# Mutating a minibinder against a Streptomyces winged helix-turn-helix protein

Our target is a winged helix-turn-helix domain-containing protein from Streptomyces: MGKNDMPVIDPRGPQLVYMVVADHIAGQIADRQLKPGSRLPGELALAAAYGIARMTASRAVRELRERGLVHTVVGKGTFVVEPSADGPDNDE

Our starting minibinder is: HLRARMKRAASQMFADFLREMDDLEAELIEQGLSDEEFSRRLKARAREYFAESDRRFGPEFRKQA

This is the structural model for those sequences.
Amino acid sequence: MGKNDMPVIDPRGPQLVYMVVADHIAGQIADRQLKPGSRLPGELALAAAYGIARMTASRAVRELRERGLVHTVVGKGTFVVEPSADGPDNDE
Amino acid sequence: HLRARMKRAASQMFADFLREMDDLEAELIEQGLSDEEFSRRLKARAREYFAESDRRFGPEFRKQA
């Protein structure tokens, strides 16, 4: 199986698989390959794309959400956070 | 340099593939397939992507196979 730009994922290795996947997606966002406002596939599609378990894909998405890189809209999916001014109004 | 451009092109192809998977997933949900059939269709598309990626970038990106 050829995974040309895919990270090396070894479930027996020392790395947390979900973290490796999350880092790869984060890099795609940082490089603008996944554009702000675009929708990520759901967990089953991500699992198929990365060759990982569904729960691992779920955890990777959760990691991205915790980093503020994506947000989930119930009933619509998970979206790459759009850059806006420095976030919500933080009047000091 | 050329090698950096090829890597960016491969990354873009993967990002496009993710968007296609999202579109396919949405389409299949509307069809009401069994979980097994749903997963099979997604995996089949992923296999096609890897085969196409290998043809396009194979000599430069398959060295870790």

Every structure and every change in binding described here is computed, and none is measured.

Round 1. We begin with p.Arg8Phe and p.Glu25Lys in the binder's first helix. Arg8 grazes target Gln33, while Glu25 hydrogen-bonds to the backbone of target Gly42 and rests against Ala45. Predicted binding trails far behind the start, which remains our working design. No reliable pose emerges. Lysine cannot accept a hydrogen bond as glutamate does, which may matter, but either mutation could be responsible.

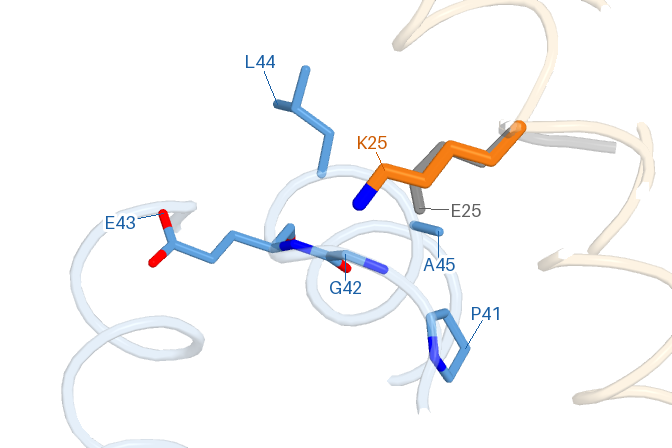
Here p.Glu25Lys is overlaid on the earlier pose beside target residues Pro41 to Ala45, with the old side chain gray, the new one orange and the target blue. These views use one predicted model apiece and draw its polar contacts as dashes; the text goes by what most predictions agree on, which may be fewer bonds.

Round 2. Next come p.Arg19Val and p.Asp22Ala, also in the first helix. Arg19 brushes target Gln33; Asp22 lies against target Arg39, Leu40 and Pro41, forming a salt bridge with the arginine. As a result of the pair, predicted affinity is gained, and both enter the working design. Val19 lightly touches target Leu34, Ser38 and Arg39, and Ala22 sits against Arg39 and Pro41. Binder Arg8 and Gln12 make new hydrogen bonds to target Gln33. Perhaps smaller side chains let the helix settle better, outweighing the lost salt bridge.

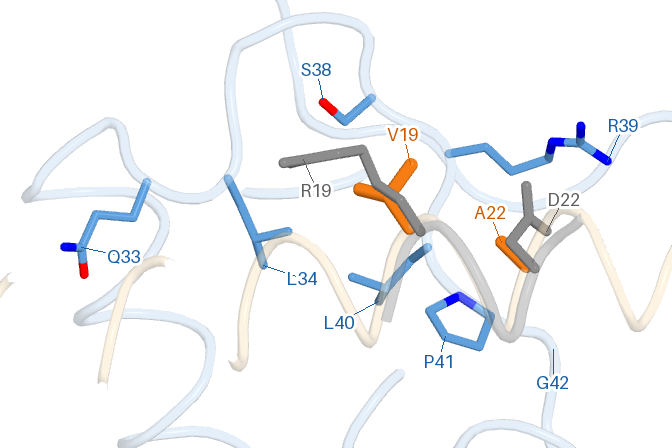
We see p.Asp22Ala and p.Arg19Val with target Gln33, Leu34, Arg39 and Pro41.

Round 3. Now we try p.Gln12His and p.Leu42Trp. Gln12 hydrogen-bonds to the backbone of target Gln33, and Leu42, in the binder's second helix, meets target Leu44 and Ala45. The prediction is that this variant will lose much of its affinity, so we drop it. It cannot be placed with confidence. Tryptophan may be too bulky there, or histidine may miss the hydrogen bond.

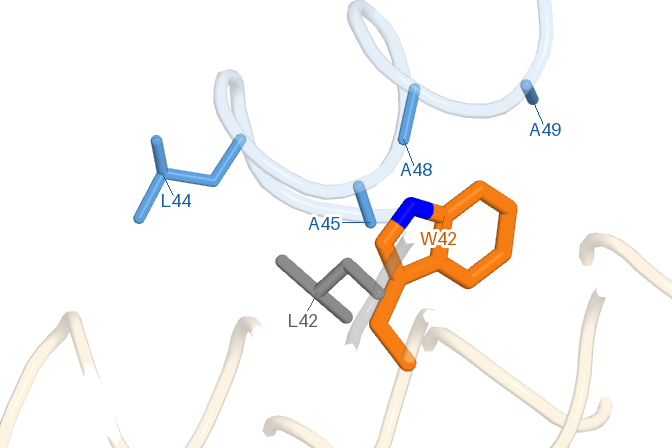
This is p.Leu42Trp beside target Leu44, Ala45, Ala48 and Ala49.

Round 4. Take p.Phe14Leu with p.Ala22Tyr. In the first helix, Phe14 contacts target Met6, His24 and Tyr50, while Ala22 faces the target loop at Arg39 and Pro41. Compared with the working design, the pair produces far looser modelled binding, and neither is kept. With no dependable pose, we can only suspect that tyrosine crowds the loop or that leucine covers less surface than the ring did.

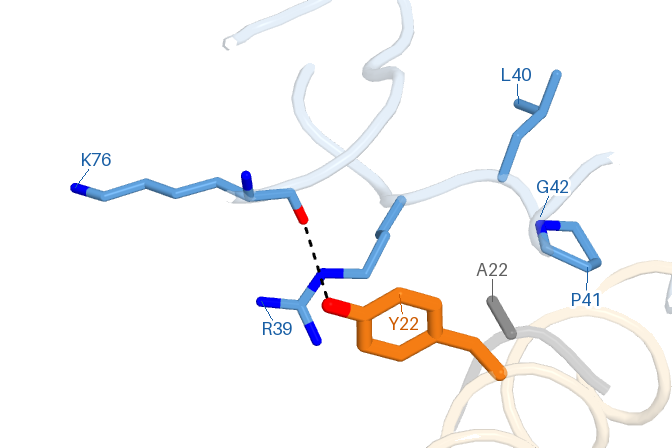
Here p.Ala22Tyr appears with target Arg39 to Gly42 and Lys76.

Round 5. The mutations are p.Asp23Asn and p.Ala46Leu. Asp23 forms a salt bridge from the first helix to target Arg39; Ala46, on the second, just reaches target Ala48 and Ala49. The computed verdict is a loss, and the working design stands. Asn23 only grazes Arg39, and Leu46 makes no more contact than alanine did. The cost could lie in the missing charge or in the added bulk.

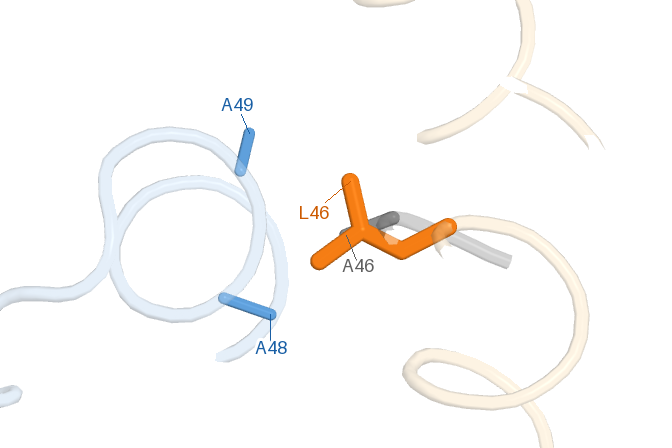
We see p.Ala46Leu opposite target Ala48 and Ala49.

Round 6. Here p.Leu18Arg accompanies p.Ala22Tyr. Both old residues lean on target Pro41 from the first helix, and Ala22 also meets Arg39. Against the working design, this binder shows a large loss of predicted affinity and is set aside. It has no convincing pose. Arginine puts a charge into a nonpolar contact, and tyrosine again falls under suspicion, though we cannot separate them.

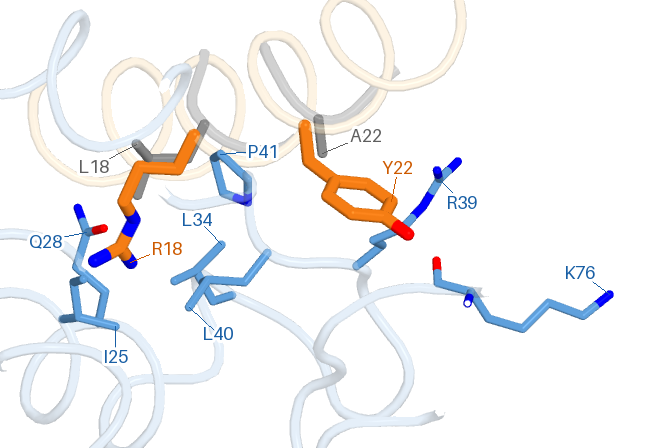
Here p.Leu18Arg and p.Ala22Tyr are overlaid on the earlier pose near target Leu34, Arg39 and Pro41.

Round 7. We turn to p.Lys7Asn and p.Ala22Leu. Lys7, early in the first helix, skims target Asn4, and Ala22 rests on target Arg39 and Pro41. Modelled binding falls far short of the working design, which we keep. Asn7 brushes target Asp5 and Leu22 retains alanine's partners, but binder Arg8, Ser11 and Gln12 all lose hydrogen bonds to target Gln33. Bulk at position 22 may lever the helix away, which would also fit both tyrosine variants.

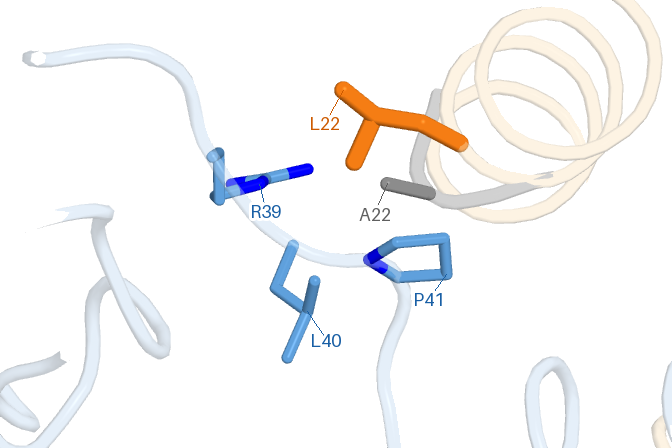
This is p.Ala22Leu with target Arg39, Leu40 and Pro41.

Round 8. Consider p.Lys7Arg and p.Lys43Arg. Lys7 has a faint contact with target Asn4, as second-helix Lys43 does with target Ala48. Predicted affinity is neither gained nor lost, so the working design stays. Arg7 finds no steady partner, while Arg43 settles against Ala48. Both mutations preserve charge at marginal contacts, which probably explains the similar result.

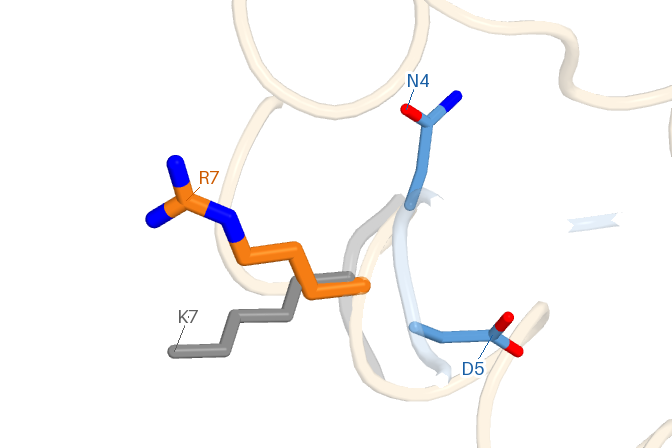
We see p.Lys7Arg near target Asn4 and Asp5.

Round 9. This time p.Lys7Arg comes with p.Phe17Leu. Lys7 grazes target Asn4, and Phe17, midway along the first helix, covers target Ala49. The variant is expected to lose affinity, and we leave it behind. Arg7 has no lasting contact and Leu17 hardly reaches Ala49. Binder Phe14 also loses target Met6, and binder Met21 loses target Pro41. Since Arg7 seems harmless in round 8, the missing ring is the likelier cause.

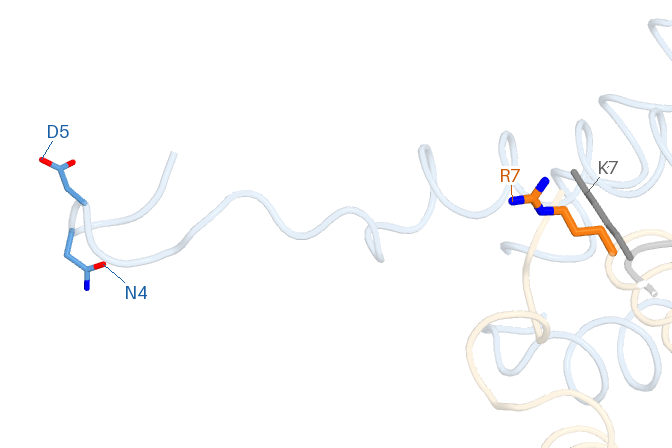
Target Asn4 and Asp5 are drawn beside p.Lys7Arg.

Round 10. Now we pair p.Phe14Leu with p.Ala65Tyr. Phe14 lies among target Met6, His24 and Tyr50; Ala65, the binder's last residue, has no steady partner. The pair produces looser predicted binding than the working design and is not kept. Leu14 loses Met6, while Tyr65 joins it on His24 and Tyr50. The pose shifts: binder Leu18 and Phe50 reach target Tyr50 and Ala49, respectively, and binder Glu25 no longer nestles against target Gly42. The new contacts apparently do not repay those lost.

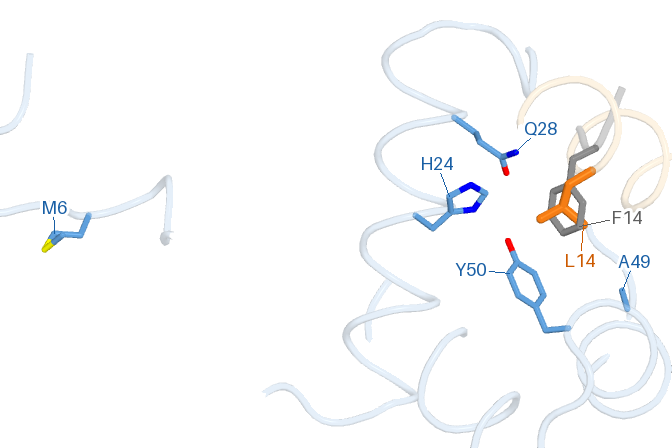
This is p.Phe14Leu among target Met6, His24, Gln28, Ala49 and Tyr50.

Round 11. The mutations are p.Lys7Arg and p.Phe17His, at residues that respectively skim target Asn4 and cover target Ala49. The computed verdict is neutral, and the working design is unchanged. Arg7 brushes target Asp5, and His17 only just touches Ala49. Leucine's contact in round 9 is similarly light, so that does not explain the difference. A flat ring may simply suit position 17 better than a branched chain.

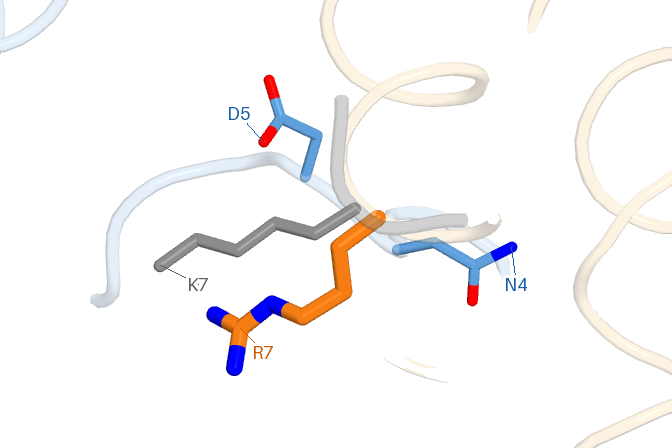
Here p.Lys7Arg appears alongside target Asn4 and Asp5.

Round 12. Next are p.Asp23Leu and p.Glu25Phe. Asp23 pairs with target Arg39, and Glu25 hydrogen-bonds to the backbone of target Gly42. Relative to the working design, this binder shows a large loss of modelled affinity and is discarded. No trustworthy pose is found. Neither new side chain can hydrogen-bond, so polar groups on the target are plausibly left without partners.

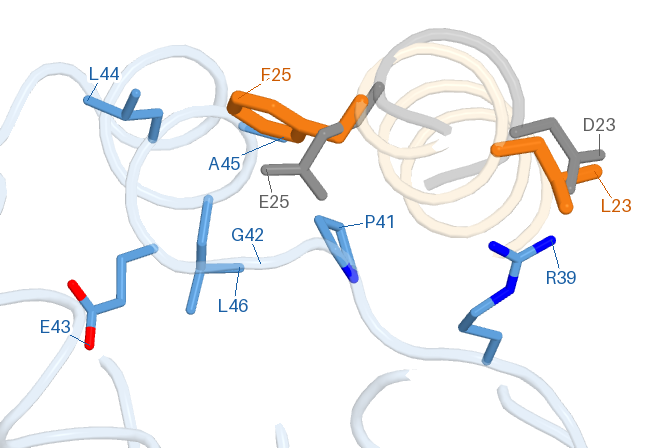
We see p.Glu25Phe and p.Asp23Leu overlaid on the earlier pose near target Arg39, Gly42 and Ala45.

Round 13. We try p.Glu25Leu with p.Phe61Val. Glu25 engages target Gly42 and Ala45, while Phe61, in the third helix, grazes target Asp5. Predicted binding lags far behind the working design, which carries on. Again the pose is uncertain. Variants with lysine, phenylalanine and leucine at position 25 all fare badly, suggesting that the carboxylate matters, although each carries a second mutation.

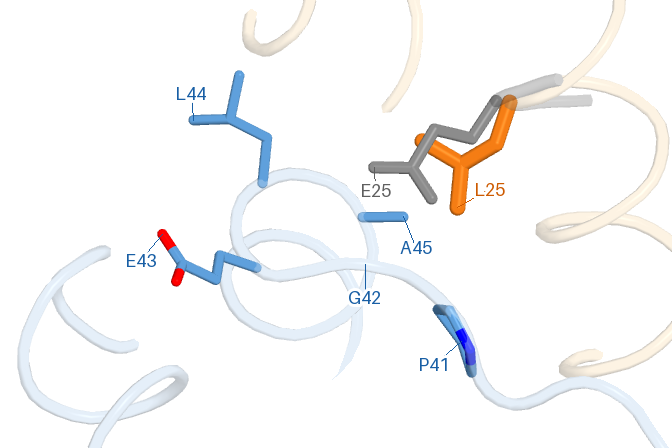
Here p.Glu25Leu is overlaid on the earlier pose beside target Pro41 to Ala45.

Round 14. Now p.Lys7Arg joins p.Phe14Leu. Lys7 skims target Asn4, and Phe14 contacts target Met6, His24 and Tyr50. With these mutations, predicted affinity is lost, and we keep neither. Arg7 has no stable contact, and Leu14 holds only His24 and Tyr50. Binder Leu18, Phe50 and Glu25 change contacts just as in round 10, which points to the shared leucine as the likely cause.

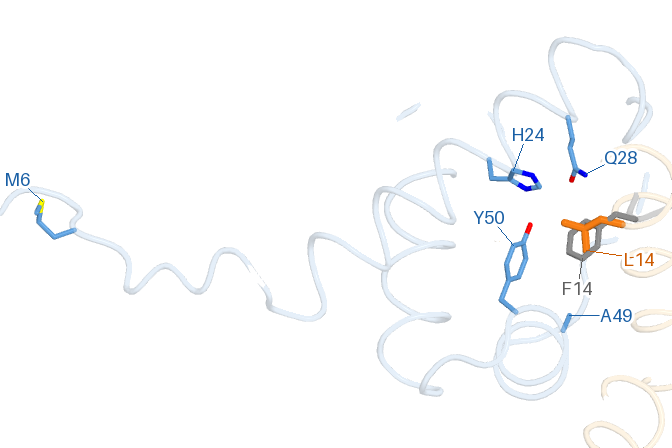
Target Met6, His24, Gln28, Ala49 and Tyr50 are drawn around p.Phe14Leu.

Round 15. Take p.Phe38Thr and p.Ala65Leu. Phe38, in the second helix, rests on target Leu44, and Ala65 has no regular contact. The prediction is that this variant will gain a great deal of affinity, and it becomes the working design. Thr38 still meets Leu44, and Leu65 reaches target His24. Binder Met21 trades target Pro41 for Ala48 and Ala49, binder Glu25 adds a hydrogen bond to the backbone of target Leu44, and binder Phe14 releases target Met6. The smaller residue at 38 may let the target helix seat more closely, but the new terminal leucine could also contribute.

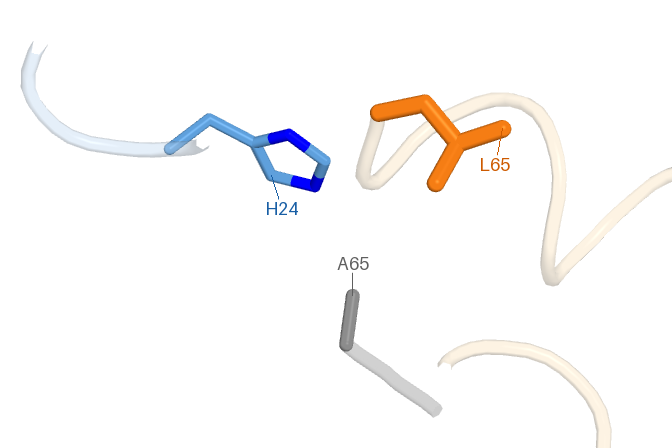
We see p.Ala65Leu by target His24, with the old binder overlaid on the new pose.

Round 16. Here we have p.His1Ser and p.Asp23Asn. His1, at the binder's tip, has no steady target contact, while Asp23 forms its salt bridge with target Arg39. The pair produces tighter predicted binding than the working design, and both are carried forward. Ser1 remains free, Asn23 hydrogen-bonds to Arg39, and binder Leu65 leaves target His24. These contacts do not readily explain the gain. The loss with Asn23 in round 5 may therefore reflect Leu46 or the different background.

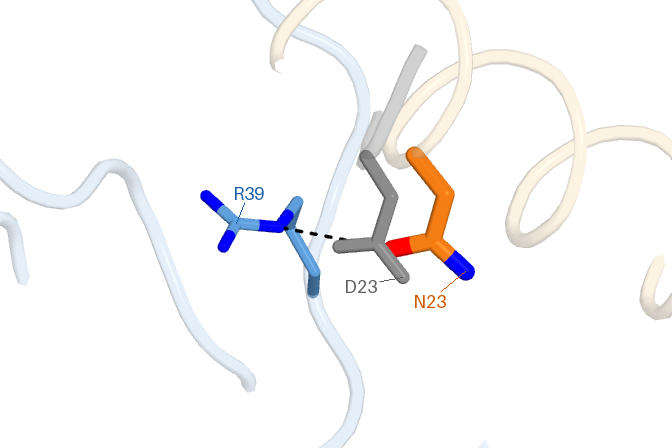
This is p.Asp23Asn beside target Arg39.

That working design is our best overall, with a confidently modelled interface and far better predicted binding than the start. It carries p.His1Ser, p.Arg19Val, p.Asp22Ala, p.Asp23Asn, p.Phe38Thr and p.Ala65Leu: SLRARMKRAASQMFADFLVEMANLEAELIEQGLSDEETSRRLKARAREYFAESDRRFGPEFRKQL

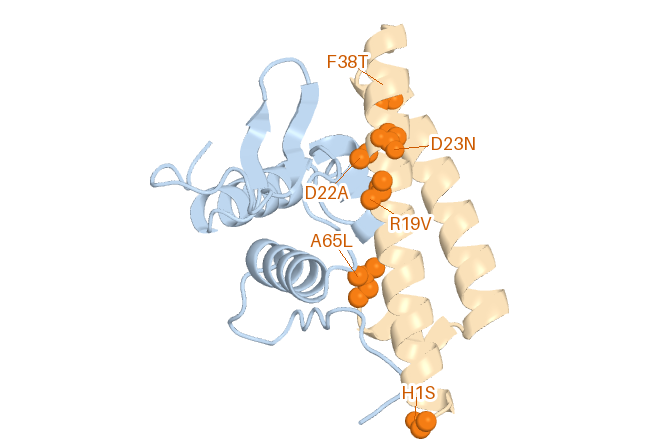
The whole final complex shows the target in pale blue and the binder in pale orange, with side chains that differ from the start as orange spheres.

So what does this target want? The predictions favor a first helix held by hydrogen bonds at both ends of its contact face. Binder Arg8, Ser11 and Gln12 engage target Gln33, while binder Glu25 bonds to the backbone of target Gly42, Leu44 and Ala45, where the start of a helix suits a carboxylate. Between them, the favored binder residues are phenylalanine at 14 against target His24 and Tyr50, a ring at 17 near Ala49, and nonpolar side chains at 18 and 21. Facing target Arg39, position 22 does best small and 23 polar, with no charge required.

Around target Leu44, the predictions favor modest side chains, binder Thr38 and Leu42, with binder Asp35 forming a salt bridge to target Arg54. Across the interface, binder Leu65 rests on target Tyr50. They disfavor replacing Glu25, bulk at 22 or 42, arginine at 18, and leucine at 14, 17 or perhaps 46. Because every round changes two residues, these preferences for single positions remain inferences.